# Antibody recognition of a helical surface on a DUF2732 protein

A histidine lay at the heart of this site on a DUF2732 family protein from Enterobacteriaceae, its ring offering both a flat face for packing and nitrogens for hydrogen bonding. Leucines, asparagines and charged side chains surrounded it. The binder was an antibody Fv, examined as a ranked series of variants.

Target sequence: MAVRINHQRNTEQLNSLLTQARAEGKADAAVKYSSHIDGLIRHITNNELSGVEIVELLHQESRKLHESGLSYQQGAGL

Starting Fv: VH: EVQLVQSGAEVKKPGSSVKVSCKASGGSISFDEISWVRQAPGQGLEWMGGIIPELDIINYAQKFQGRVTITADESTSTAYMELSSLRSEDTAVYYCARKPNTDSPKNYVSWGQGTLVTVSS VL: NFMLTQPHSVSESPGKTVTISCTRSSGSFRSRSVYWYQQRPGSAPTTVIYRNDERPSGVPDRFSGSIDSSSNSASLTISGLKTEDEADYYCQSRGDSEISRVFGGGTKLTVL

Backbone model:
């Protein structure tokens, strides 16, 4: 009985820590992505990019973001 | 206020390479446009190429394509220009120029102090 | 794939006004693409006009820039000339690619 209760509390503490770590990771990513988007907006505005140039830039950035996500998954597996 | 500090003067032999550094103080260069511009003695300014590090945008003037390599190290806020197969006509002052990724009125080009590269036999 | 042509030299007396032209050989200037740099002997260039007609902080309002579409040229105008304005002046415009740049040949301003 006492051993089961202590194991259940340790498991609940671990799950709470994992939930907090995931939330912090999402918040950090959101801040970083927001800053990156702000940099893109300034680049587009400051250089008066055309619609064609903007679309090509956004495709490149989407591809880089996708590849970065894959790299995190592979790095975590290492 | 951003300052650009370039590496010191160099004397090189024909056929060799030179790598000039440009360190930005006071912030990240990740979205900044860093250009390399040279000026031969008594001559005008000549654009060689530029980089926006975070966007992986790199462009070279056709005259230097194949001989110039422009890179950046975002962790040290330093840009580099390497010119290979040097000739005597490459003797010049090499400038870096930074267009910051900020809102007006601070969105204007600032210049490094210049690096004299002398190519002599 | 164009050239920017400036006069080789201009001169004018203190207190007067000078205009330095910068003519683009083909195609139109892109929006807000013209920059002007001042270079005194032995010094690095400094920006006096950016985005066609804007002044960096510390640049006096006697420096002004303009574009004339009909002649396909940009101009730097310096009024109330001072001897300290004696320098080389370069125009620069954005090229056809995102970060390429084209410089004019430069103009030596003499203040007599």
């Amino acid at each position: 009985m006492a051993v089961r209760i202590n194991h259940q509390r340790n498991t609940e503490q671990l799950n709470s820590l994992l939930t907090q770590a995931r939330a912090e990771g999402k918040a950090d990513a959101a801040v970083k992505y927001s800053s990156h988007i702000d940099g893109l907006i300034r680049h587009i505005t400051n250089n008066e990019l055309s619609g064609v140039e903007i679309v090509e830039l956004l495709h490149q950035e989407s591809r880089k973001l996708h590849e970065s996500g894959l790299s995190y998954q592979q790095g975590a597996g290492l | 206020e951003v300052q650009l500090v370039q590496s010191g003067a160099e004397v090189k032999k024909p056929g060799s390479s030179v790598k000039v550094s440009c360190k930005a103080s006071g912030g990240s260069i990740s979205f900044d446009e860093i250009s390399w511009v040279r000026q031969a003695p008594g001559q005008g300014l000549e654009w060689m190429g530029g980089i926006i590090p975070e966007l992986d945008i790199i462009n070279y003037a056709q005259k230097f394509q194949g001989r110039v390599t422009i890179t950046a190290d975002e962790s040290t806020s330093t840009a580099y220009m390497e010119l290979s197969s040097l000739r005597s006509e490459d003797t010049a002052v090499y400038y870096c120029a930074r267009k910051p990724n900020t809102d007006s009125p601070k969105n204007y080009v600032s210049w490094g102090q210049g690096t004299l590269v002398t190519v002599s036999s | 794939n164009f050239m920017l042509t400036q006069p080789h030299s201009v001169s004018e007396s203190p207190g007067k006004t000078v205009t330095i032209s910068c003519t683009r050989s083909s195609g139109s200037f892109r929006s807000r693409s013209v920059y002007w740099y001042q270079q005194r002997p032995g010094s690095a260039p400094t920006t006096v006009i950016y985005r066609n007609d804007e002044r960096p902080s510390g640049v006096p309002d006697r420096f002004s820039g303009s574009i004339d579409s009909s002649s396909n040229s940009a101009s730097l105008t310096i009024s109330g000339l001072k001897t300290e304005d004696e320098a080389d002046y370069y125009c620069q415009s954005r090229g056809d690619s995102e970060i390429s740049r084209v410089f004019g040949g430069g103009t030596k301003l003499t203040v007599l």

All structures, and all judgments of whether a mutation strengthened, weakened or maintained binding, came from computation rather than measurement. Numbering is sequential along each chain. Antibody residues carry the label VH or VL, and unlabelled residues, such as the central H43, belong to the target.

## The polar contacts and the N47–E48 region

The first candidate combined D to F at VH position 56, N to T at VH position 101 and R to G at VL position 30. It seemed, by prediction, to bind less strongly than the starting design. Originally, VH D56 and VL R30 formed salt bridges with K64 and E53, respectively, while VH N101 hydrogen-bonded to G39 and R42. The variant could not be placed reliably on the target, and no single mutation could be blamed.

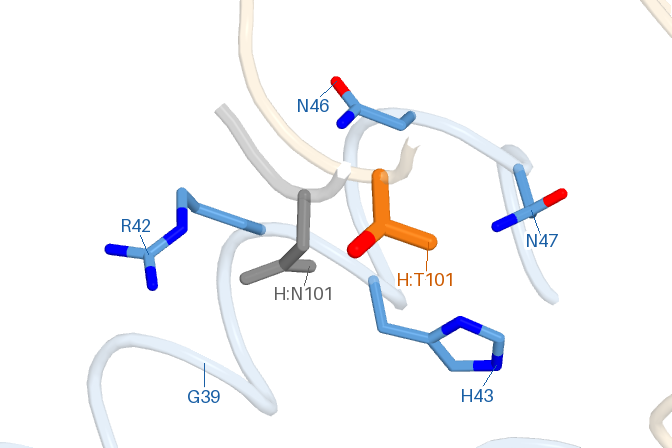
N to T at VH position 101, with the old side chain gray, the new one orange and target residues G39, R42, H43, N46 and N47 blue. In every panel, a dashed line is a polar contact in that particular model; some don't hold up in repeat predictions, and the text doesn't count them.

The candidate with E to V at VH position 33 behaved in the model as an improved binder and became the best design so far. Both side chains only grazed N47, so direct contact did not explain the gain. Hydrogen bonds shifted elsewhere, with VL R101 replacing VH K99 as a partner of N47. Removing a carboxylate that had no countercharge on the target may have lowered the cost of shedding water.

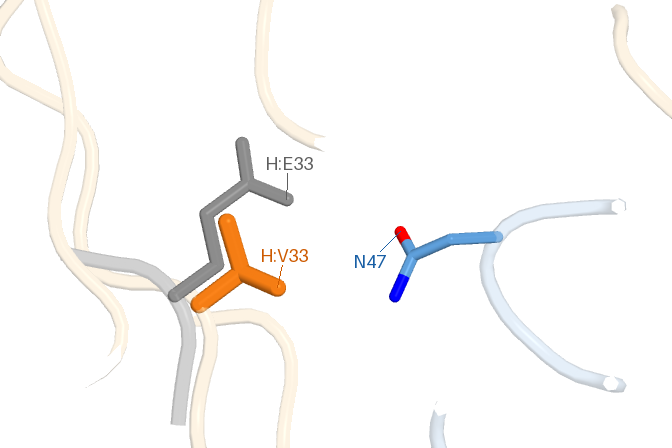
E to V at VH position 33, beside target N47.

Relative to that design, S to N at VL position 33 made the Fv a better predicted binder and was also kept. Serine had scarcely reached E48, whereas asparagine packed against it and hydrogen-bonded through both backbone and side chain. VL R32, VL Y35 and VL R94 also gained hydrogen bonds to E48, although VL R30 lost its links to E48 and E53. The longer amide probably helped organize a network around this loop glutamate.

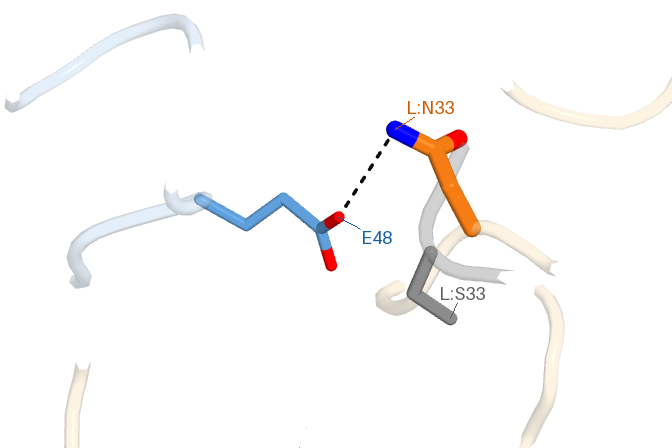
S to N at VL position 33, beside target E48.

## The helical face around H43

A candidate combining F to W at VH position 31, I to V at VH position 52 and R to Y at VL position 32 was expected to show stronger binding than the best design so far. All three mutations were carried forward. Tryptophan covered H36, G39 and L40, as phenylalanine had. Valine largely withdrew from H43, and tyrosine gave up arginine's hydrogen bond to the E48 backbone. The broader indole may have fitted the helix well over the small G39, but the contacts showed no clear gain and no mutation was tested alone.

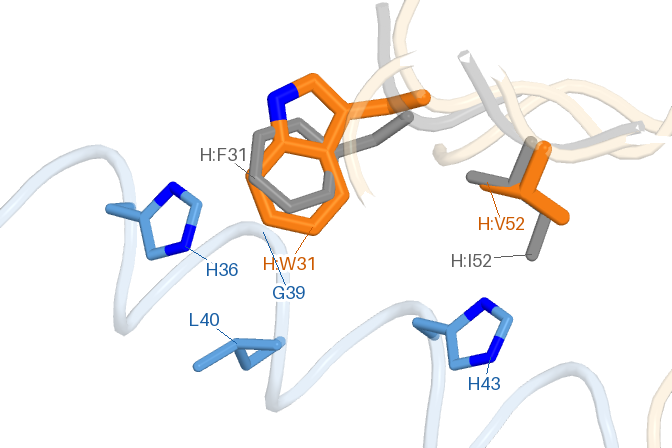
F to W at VH position 31 and I to V at VH position 52, with target H36, G39, L40 and H43.

With L to R at VH position 55, predicted binding was severely impaired. In the best design so far, leucine rested against H43, L57 and E61. Arginine kept the first two contacts and hydrogen-bonded to Q60, but the packing on E61 disappeared, as did the salt bridge from VH D56 to K64. A long, charged side chain apparently suited this partly nonpolar patch poorly.

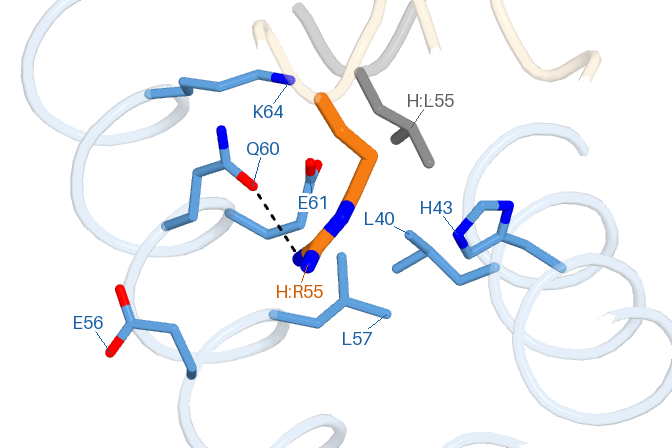
L to R at VH position 55, among target H43, L57, Q60, E61 and K64.

## CDR-L3 and the surface near E53

The candidate with S to E at VL position 97 appeared in the calculations to bind about as strongly as the best design so far, and was not adopted. Either residue made only glancing contact with E53, perhaps too little for the added negative charge to matter.

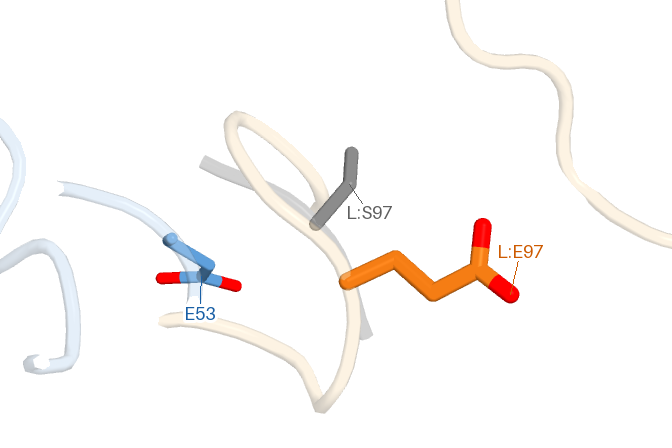
S to E at VL position 97, near target E53.

A candidate joining K to H at VH position 99, N to S at VL position 33 and E to Y at VL position 98 was modelled as a compromised binder. Histidine still lay against N46 but lacked lysine's hydrogen bond to its backbone. Serine hydrogen-bonded to E48 without asparagine's packing, and VL Y35 lost its bond there. The new tyrosine kept glutamate's contacts with H43 and L49 and added N47 and E53. Reversing the earlier favorable mutation at VL position 33 plausibly contributed, though the three effects could not be separated.

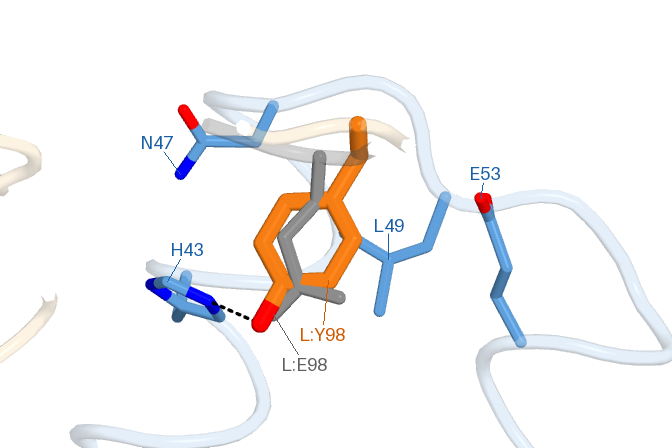
E to Y at VL position 98, with target H43, N47, L49 and E53.

## CDR-H3 opposite G39 and R42

Compared with the best design so far, N to D at VH position 101 made the Fv a poorer predicted binder. Asparagine hydrogen-bonded to R42 and to the backbone of G39. Aspartate packed against R42 and formed a salt bridge with it, but lost G39. A carboxylate cannot donate a hydrogen bond to a backbone carbonyl, and the new ion pair apparently did not compensate.

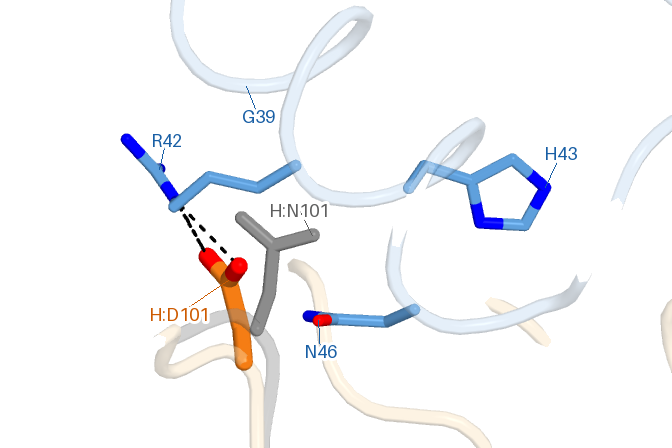
N to D at VH position 101, with target G39, R42, H43 and N46.

The candidate with N to Y at VH position 101 was expected to show weaker binding than the best design so far. Tyrosine lay against G39 and R42 and hydrogen-bonded to R42 and N46, but the bond to G39 was again missing. VH T102 and VH N107 also lost their hold on N46, suggesting that the ring disturbed the loop.

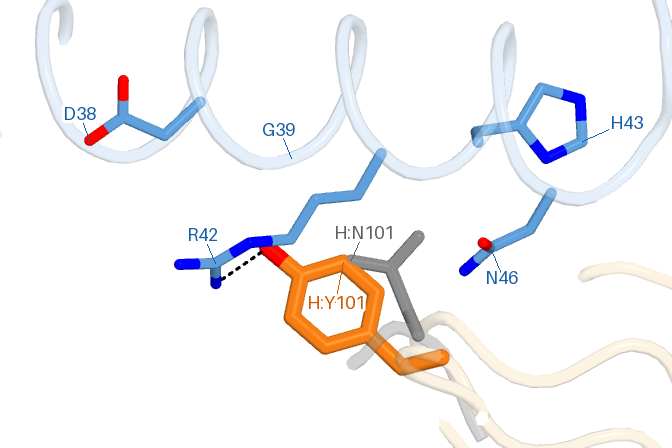
N to Y at VH position 101, with target D38, G39, R42, H43 and N46.

## The VH loops along the helices

Under the combination of L to V at VH position 55, D to N at VH position 103 and Y to F at VL position 35, computed binding was impaired. Valine retained L57 and E61 and gained a backbone hydrogen bond to Q60, but no longer reached H43. VH N103 rested on R42 as aspartate had, while phenylalanine lacked the hydroxyl that had bonded to E48. Either loss could have mattered.

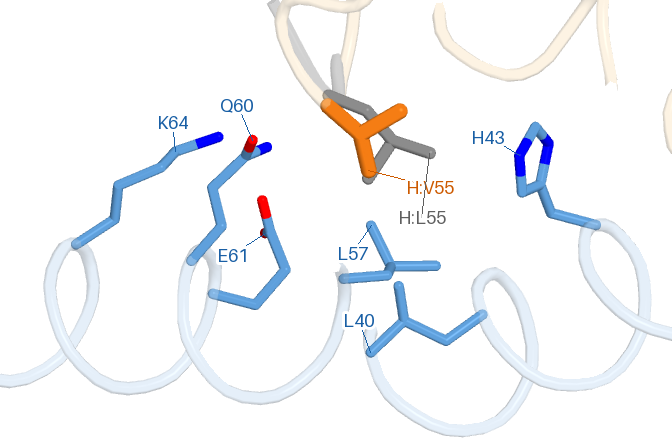
L to V at VH position 55, among target H43, L57, Q60 and E61.

The candidate with E to Y at VH position 54 seemed, in the model, to bind about as strongly as the best design so far, and was set aside. Both residues leaned on H36, suggesting that this contact did not depend on charge.

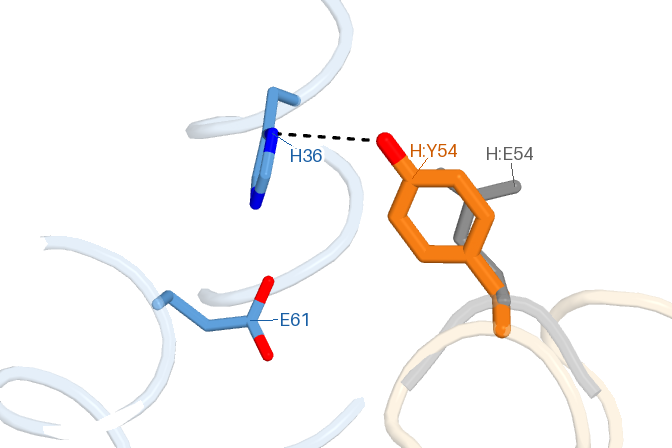
E to Y at VH position 54, with target H36 and E61.

With K to Y at VH position 99, the candidate behaved computationally as an equivalent binder, and lysine stayed. Tyrosine made no persistent target contact, giving up lysine's packing and hydrogen bond at N46. A new backbone bond from VH P100 to N46 may have offset the loss.

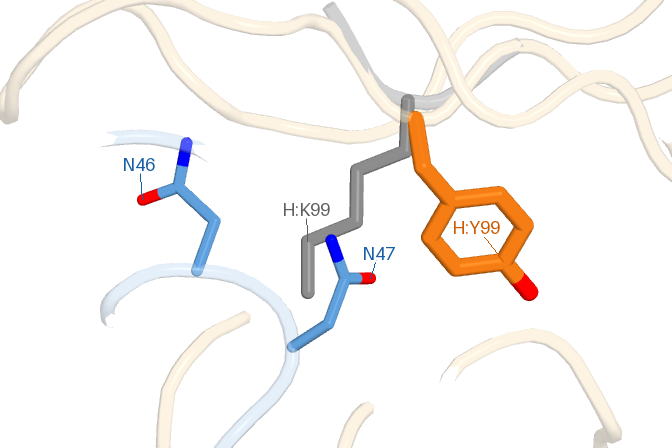
K to Y at VH position 99, with target N46 and N47.

## The neighborhoods of L57 and L49

Relative to the best design so far, L to A at VH position 55 made a far poorer predicted binder. Alanine formed a backbone hydrogen bond to K64 but lost all of leucine's packing on H43, L57 and E61. VH W31 and VH V52 closed in on H43, apparently without making up for the missing bulk.

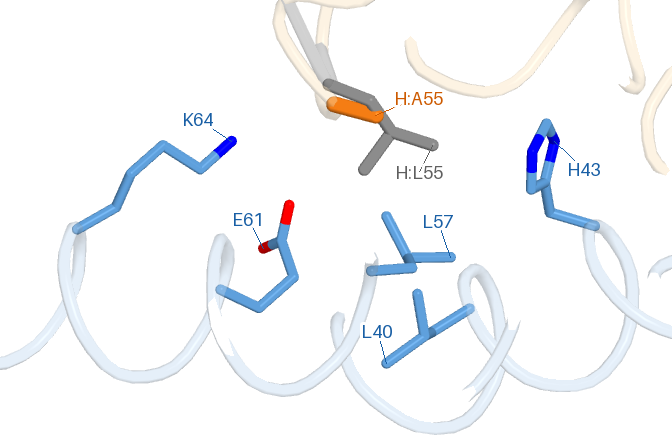
L to A at VH position 55, among target L40, H43, L57, E61 and K64.

The candidate with L to H at VH position 55 was expected to bind much more weakly than the best design so far. Histidine packed against E61 and hydrogen-bonded to it but left H43 and L57. The salt bridge to K64 was lost, and VH E54 approached the like-charged E61. Bulk alone therefore seemed insufficient without leucine's shape and nonpolar character.

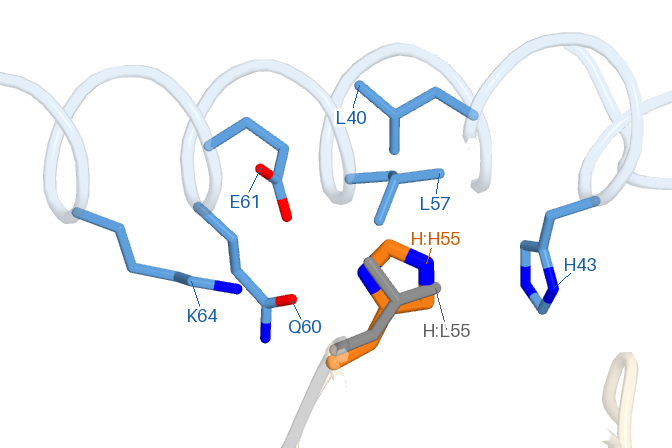
L to H at VH position 55, among target H43, L57, E61 and K64.

Under E to P at VL position 98, predicted binding was preserved, and the mutation was not retained. Proline surrendered glutamate's hydrogen bond and packing at H43, kept L49 and added packing on E53. The exchange appeared roughly even.

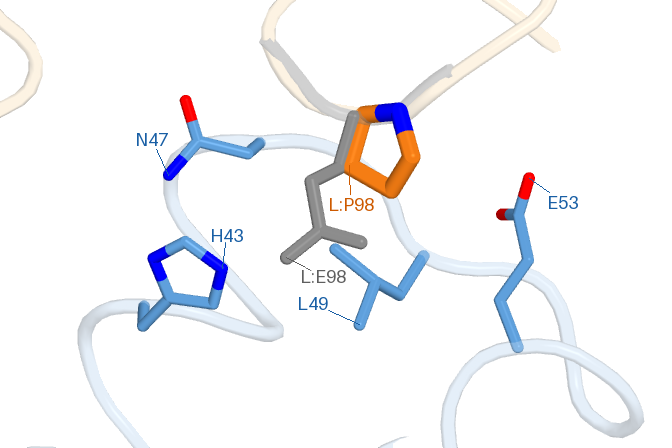
E to P at VL position 98, with target H43, N47, L49 and E53.

## The interface as a whole

The best design overall carried F to W at position 31, E to V at position 33 and I to V at position 52 in VH, with R to Y at position 32 and S to N at position 33 in VL. Its predicted binding ranked far above that of the start, and its interface was modelled with moderate confidence.

Final Fv: VH: EVQLVQSGAEVKKPGSSVKVSCKASGGSISWDVISWVRQAPGQGLEWMGGIVPELDIINYAQKFQGRVTITADESTSTAYMELSSLRSEDTAVYYCARKPNTDSPKNYVSWGQGTLVTVSS VL: NFMLTQPHSVSESPGKTVTISCTRSSGSFRSYNVYWYQQRPGSAPTTVIYRNDERPSGVPDRFSGSIDSSSNSASLTISGLKTEDEADYYCQSRGDSEISRVFGGGTKLTVL

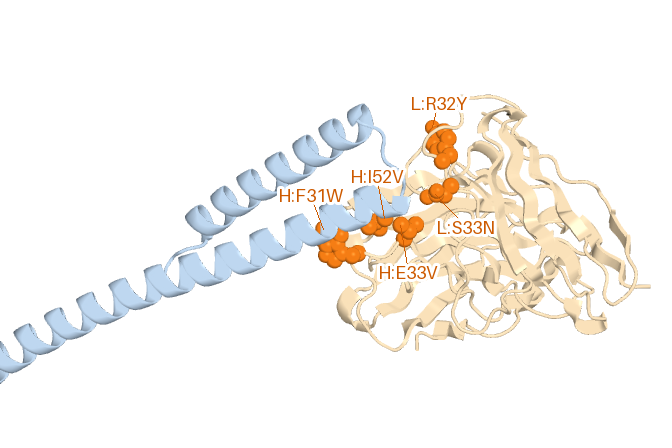
The whole final complex, with the target pale blue, the binder pale orange and side chains that differ from the start as orange spheres.

The predictions favored leucine at VH position 55 to span H43, L57 and E61, a small amide at VH position 101 to bond to both G39 and R42, and asparagine at VL position 33 against E48. They also preferred valine to glutamate at VH position 33. The favored design placed the aromatic VH W31 over G39, the hydroxyl of VL Y35 on E48, and salt bridges from VH D56 to K64 and VL R94 to E53, although these features were not tested separately.

VH positions 54 and 99 and VL positions 97 and 98 tolerated the single mutations tried. The predictions argued most strongly against a very small, polar or charged residue at VH position 55, and also against trading the amide at VH position 101 for a carboxylate or a large ring, even when the replacement made new polar contacts.